# Substitutions in a minibinder for an Actinoplanes DUF2267 protein

The target is a DUF2267 domain-containing protein from Actinoplanes, and the sequence used may be just one domain of it. The site is a largely helical surface, rich in acidic side chains, with hydrophobic patches and adjoining loops.

Target sequence: MGGVDVFWRRVSGEGFVTPGSMAEVRALAPHFAEDGYQEAVEAGLLAGAEAFGEMVPALVKLAAPDHPASRLLWPSRWNDDLMTSMVEADDVREISDLLANSPLEEWAERCRVALAAEFYLPELSDEIVEIVARDAREVADLFAAAAAAGDAIFVRVVA

Starting binder, 63 residues: FFFFLFAGLNPNRAIQILIFIYHFRRHYREFRRKLRKGEEDPEEVYEEFLKEVEELIEKLLAN

All structures and binding outcomes here are computed, and none has been checked by experiment. Each trial alters the current lead, the best design so far, and is compared with it.

## Helix 2 and the amino terminus

Problem 1. Does F1S/I19W/R25P improve predicted binding?

Solution. No, it is predicted to bind worse, and no reliable pose emerges. Binder Phe1 has no lasting contact to lose, but Ile19 nestles against target Phe52, Glu127, Ile128 and Ile131, while binder Arg25 pairs with target Asp5 and leans on Phe32. Tryptophan may be too bulky, and proline removes a charge and can kink the helix. Either could be responsible.

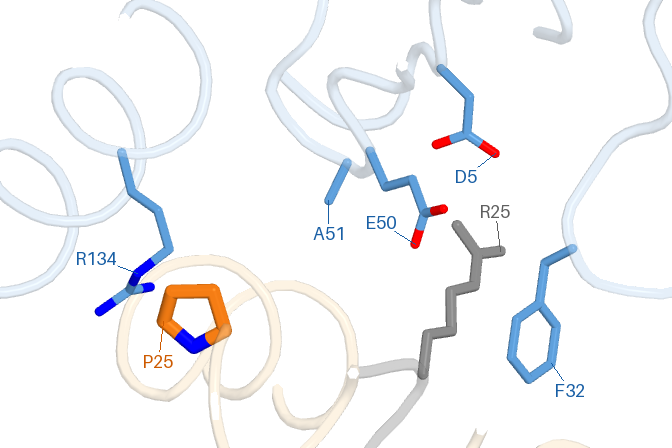
R25P overlaid on the earlier pose near target Asp5, Phe32 and Glu50, with the old side chain gray, the new one orange and target residues blue. Dashes in these pictures mark polar contacts in a single prediction; the text follows the consensus of the predictions, so the two can differ.

Problem 2. How does F1N/F2L/F3R compare with the current lead?

Solution. It comes out ahead in the prediction and becomes the current lead. None of the three binder phenylalanines holds steadily to the target, and among their replacements only Asn1 grazes it, at Met1. The contacts explain little, though a less oily, more positive terminus may suit this acidic target.

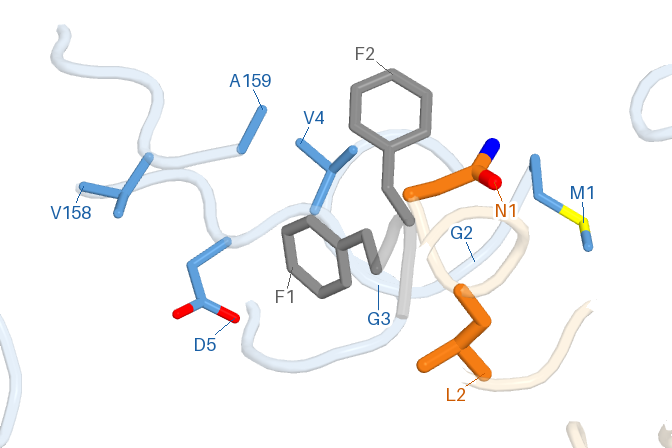
F1N and F2L near target Met1, Gly2, Gly3 and Ala159.

Problem 3. Would I regret ordering L2Q/I19V/Y28K?

Solution. Probably: predicted binding is far worse, and the binder's placement becomes uncertain. Binder Leu2 makes no steady contact here. Valine shortens the binder's reach toward target Phe52 and Ile128, and lysine removes the Tyr28 ring from target Phe32. Lost hydrophobic contact is a plausible cause, but no single substitution can be blamed.

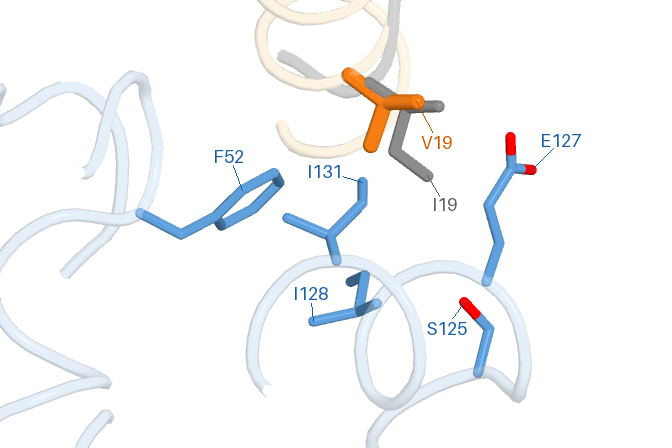
I19V overlaid on the earlier pose near target Phe52, Ile128 and Ile131.

Problem 4. Does I19L/R26S make a better or a worse binder?

Solution. A worse one by prediction, without a dependable pose. Binder Arg26 forms salt bridges with target Asp135 and Glu138, despite the like charge of nearby Arg134, and serine cannot replace them. Leucine keeps the size of binder Ile19 but moves its branch point. The hydrophobic patch may be particular about shape, although position 19 never changes alone.

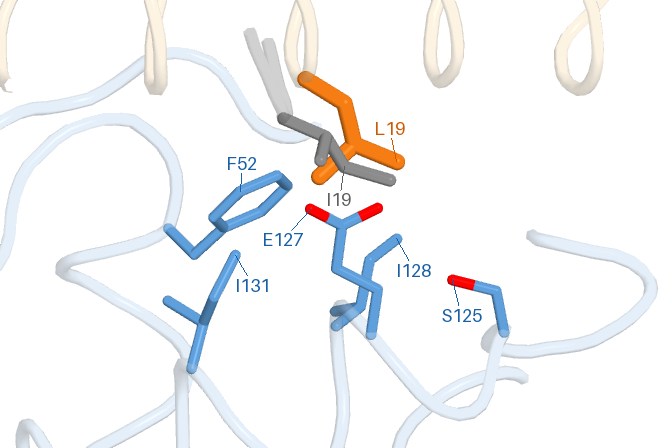
I19L beside target Phe52, Glu127, Ile128 and Ile131.

## The middle of helix 2

Problem 5. Does Y22Q raise predicted affinity?

Solution. No, predicted affinity falls sharply and the pose is no longer trustworthy. Binder Tyr22 lies against target Glu50, Ile131 and Asp135 and hydrogen-bonds to Asp135. Glutamine can form hydrogen bonds too, but lacks the broad ring and its reach. This lone substitution suggests that polarity is not enough here.

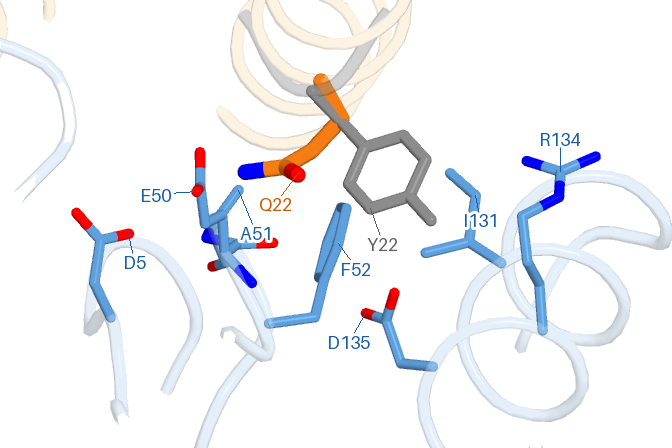
Y22Q overlaid on the earlier pose near target Glu50, Ile131 and Asp135.

Problem 6. Where does R25A/R26Q/R36K stand against the current lead?

Solution. Far behind in predicted binding, with no settled position on the target. In the current lead, binder Arg25 pairs with target Asp5 and Glu50, Arg26 with Asp135 and Glu138, and Arg36 with Glu42. Lysine retains a positive charge, but alanine and glutamine do not, so weaker attraction to the acidic surface is a likely cause.

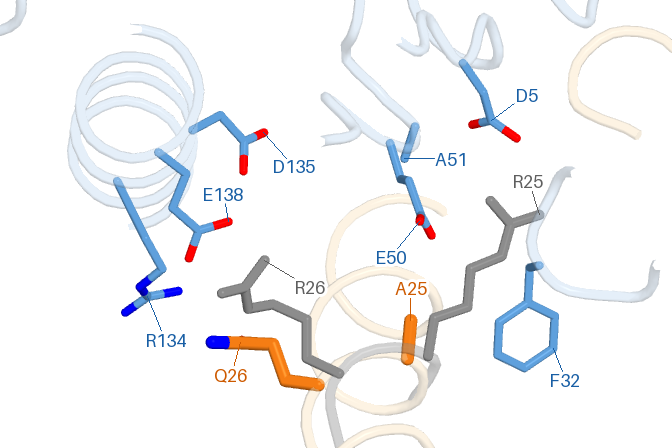
R25A and R26Q overlaid on the earlier pose near target Asp5, Glu50, Asp135 and Glu138.

Problem 7. Would ordering L2N/L18N/R25L be a mistake?

Solution. Probably, since modelled binding is much poorer and no convincing complex forms. Binder Leu2 has no stable contact, but Leu18 covers target Gly2, Gly3, Ala51 and Phe52, a nonpolar surface ill suited to asparagine. Leucine at binder position 25 might still touch target Phe32, yet cannot pair with Asp5 or Glu50. Both losses may contribute.

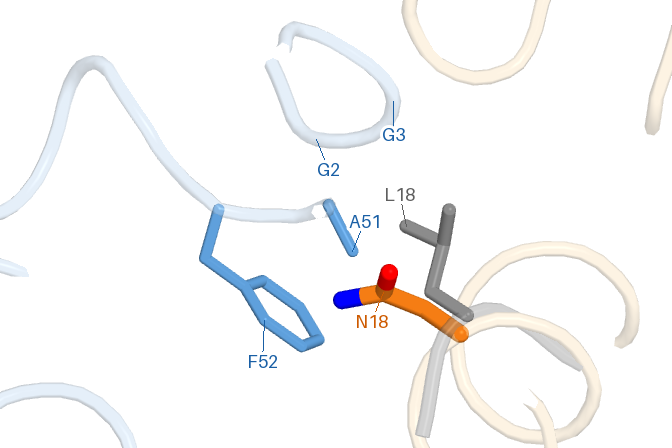
L18N overlaid on the earlier pose near target Gly2, Gly3, Ala51 and Phe52.

## Helix 1 and the face of helix 2

Problem 8. Is the binder better or worse with F6I?

Solution. Better, according to the prediction, and this variant becomes the current lead. Neither phenylalanine nor isoleucine at this helix 1 position touches the target consistently, so contacts do not account for the gain. The smaller side chain may help the binder's own helix settle.

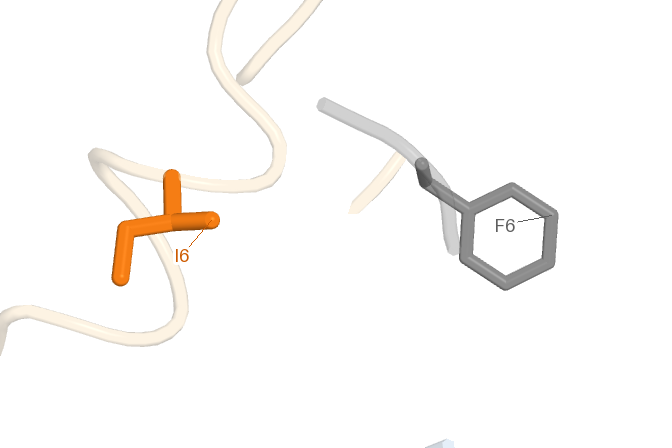
F6I with the old binder overlaid on the new pose, and no target residue close enough to draw.

Problem 9. Does L18I/I21G/R33F strengthen predicted binding?

Solution. No, it weakens it greatly and leaves the pose in doubt. Isoleucine reshapes binder Leu18 where it meets target Gly2, Gly3, Ala51 and Phe52. Binder Ile21 has no regular target contact, but glycine may loosen helix 2. Phenylalanine replaces binder Arg33 beside target Glu42, giving up a complementary charge. These effects cannot be separated.

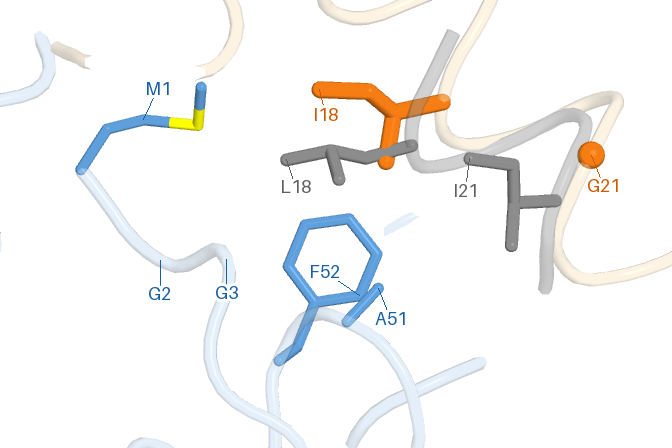
L18I and I21G near target Gly2, Gly3, Ala51 and Phe52.

Problem 10. How does H23N measure up to the current lead?

Solution. It trails far behind in the prediction and cannot be placed reliably. Binder His23 hydrogen-bonds to target Glu127. Asparagine is also a donor, but it is shorter and less comfortable in a helix. The bond probably depends on histidine's particular reach and geometry.

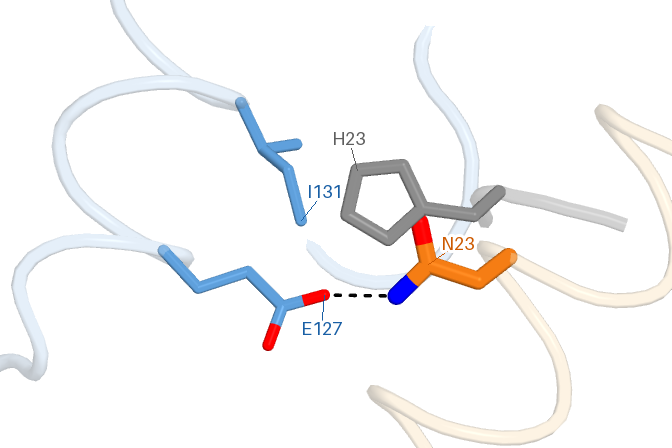
H23N beside target Glu127 and Ile131.

Problem 11. Is R25E an order I would regret?

Solution. Probably: predicted binding drops steeply, with no credible pose. Binder Arg25 bridges target Asp5 and Glu50 while resting against Phe32. Glutamate would put a negative charge between those acids. This isolated reversal, together with the proline, alanine and leucine variants, suggests that the position needs a long, positive side chain.

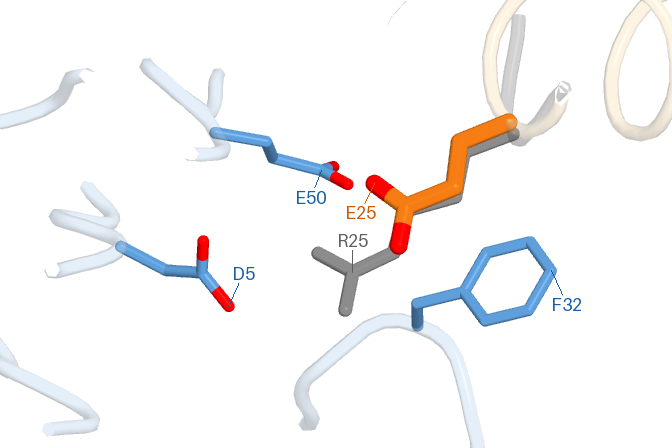
R25E overlaid on the earlier pose near target Asp5, Phe32 and Glu50.

Problem 12. Does R3K/Y22L leave the binder better or worse?

Solution. Much worse in the model, and its docking is uncertain. In the current lead, binder Arg3 hydrogen-bonds to the backbone of target Gly2 and touches Gly3 and Ala159; lysine keeps the charge with fewer donors. Leucine lacks both the ring of binder Tyr22 and its hydroxyl for target Asp135. Alongside Y22Q, this suggests that tyrosine supplies both surface and bonding, though R3K may share the blame.

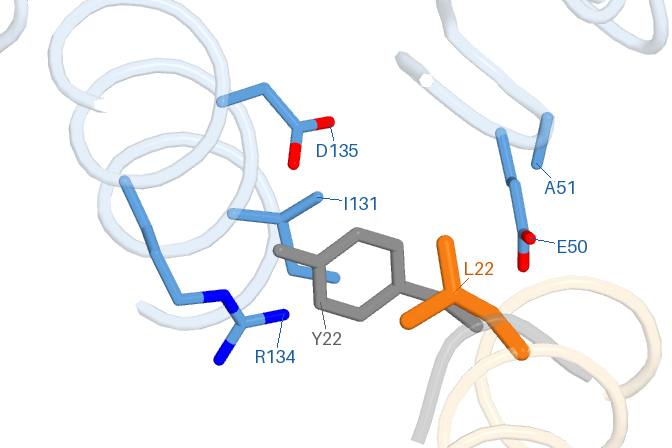
Y22L beside target Glu50, Ile131 and Asp135.

## The far end of helix 2 and the periphery

Problem 13. Does F24L/R32W increase predicted affinity?

Solution. No, it stays about the same, and the current lead is kept. Binder Phe24 only brushes target Phe32, and leucine loses that touch. Tryptophan meets target Gln38 more lightly than binder Arg32 does, while binder Arg36 gains a hydrogen bond to Gln38. These edge positions appear tolerant, or the small changes cancel.

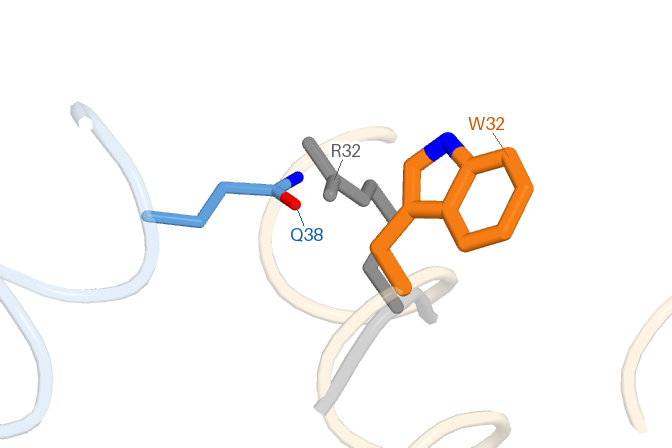
R32W beside target Gln38.

Problem 14. How does H23Y/R29T fare against the current lead?

Solution. It falls far behind in predicted binding, and the pose shifts. Tyrosine trades the binder's His23 hydrogen bond with target Glu127 for contact with Ile131. Binder Arg29 lies along target Tyr37 and Gln38, hydrogen-bonding to Tyr37 and, through backbone, to Gln38; the short threonine scarcely reaches either. Losing these polar anchors may be what lets the helix slide.

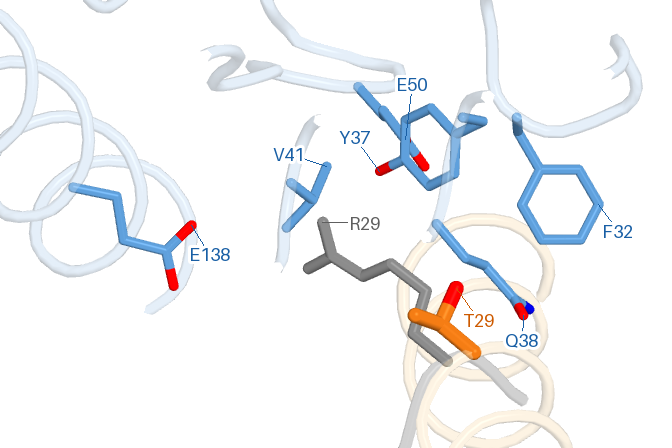
R29T near target Tyr37, Gln38, Val41 and Glu50.

Problem 15. Would I be sorry to order R32I/L50K?

Solution. No, predicted binding improves, and this becomes the current lead. Binder Ile32 keeps the contact with target Gln38, while position 50, in helix 3, stays clear of the target as either residue. Binder Arg36 gains a salt bridge to target Glu39. That new pairing may explain the improvement, but neither substitution can take sole credit.

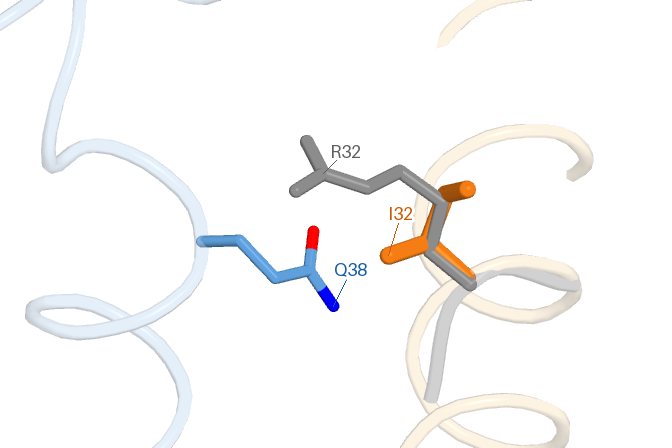
R32I beside target Gln38.

Problem 16. Does N10P/Q16P/N63S yield a better or a worse binder?

Solution. A better one by prediction, and it is carried forward. None of these positions holds a target contact before or after. Elsewhere, binder Pro11 now meets target Leu121 and binder Arg29 pairs with target Glu50, while binder Leu18 loses target Ala51. The prolines may stiffen the entry to helix 2 and adjust its seating.

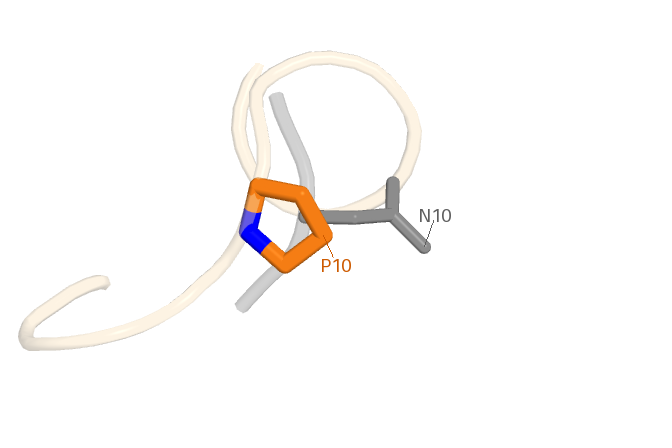
N10P, with no target residue close enough to draw.

Problem 17. Does I6L/H23N/R29H improve modelled binding?

Solution. No, it is predicted to be far worse, with no secure pose. Binder Ile6 now just skims target Met1, Gly2 and Gly3. H23N, already damaging alone, disturbs the bond to target Glu127. Histidine is shorter than binder Arg29 and mostly neutral, so it probably cannot keep the links to target Tyr37, Val41 and Glu50. Its own cost remains unknown.

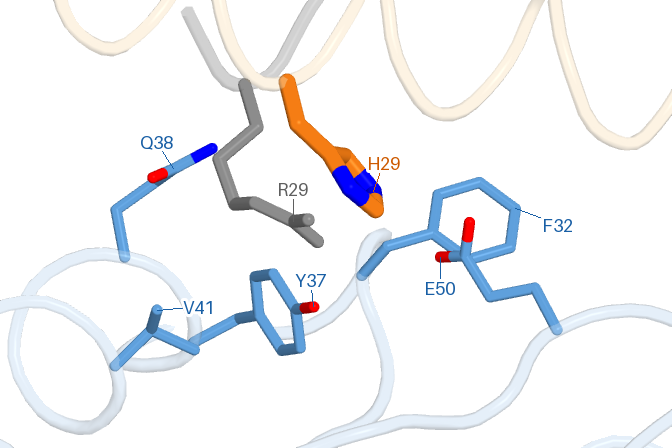
R29H near target Tyr37, Gln38, Val41 and Glu50.

## What this target wants

The best design comes from trial 16 and carries F1N/F2L/F3R/F6I/N10P/Q16P/R32I/L50K/N63S. It is predicted to bind far better than the start, with a confidently modelled interface.

Final binder: NLRFLIAGLPPNRAIPILIFIYHFRRHYREFIRKLRKGEEDPEEVYEEFKKEVEELIEKLLAS

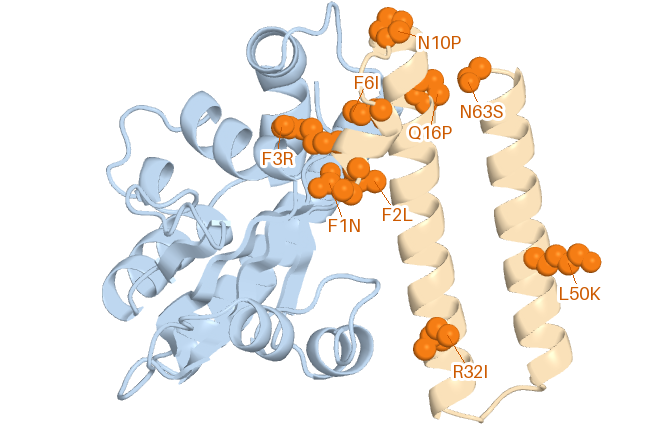
The final complex, with the target pale blue, the binder pale orange and side chains that differ from the start as orange spheres.

The predictions favor preserving the binding face of helix 2. Binder Ile15, Leu18 and Ile19 supply aliphatic side chains for the patch around target Phe52, Leu121 and Ile128. Binder Tyr22 offers a ring to target Ile131 and a hydrogen bond to Asp135, and binder His23 bonds to target Glu127. Long, positive side chains suit the surrounding acids: binder Arg25 meets target Asp5 and Glu50, Arg26 meets Glu138, Arg29 meets Glu50 and Tyr37, and Arg36 meets Glu39 and Glu42. Single substitutions support Tyr22, His23 and Arg25 most directly; the rest are inferred from combined changes or contacts.

The predicted gains come from the margins, including a less aromatic amino terminus, whose Asn1, Leu2 and Arg3 all reach the target in the final model. The predictions argue against reshaping binder positions 18 and 19, shortening the polar anchors, removing positive charges that face target acids, or putting proline or glycine in the middle of helix 2.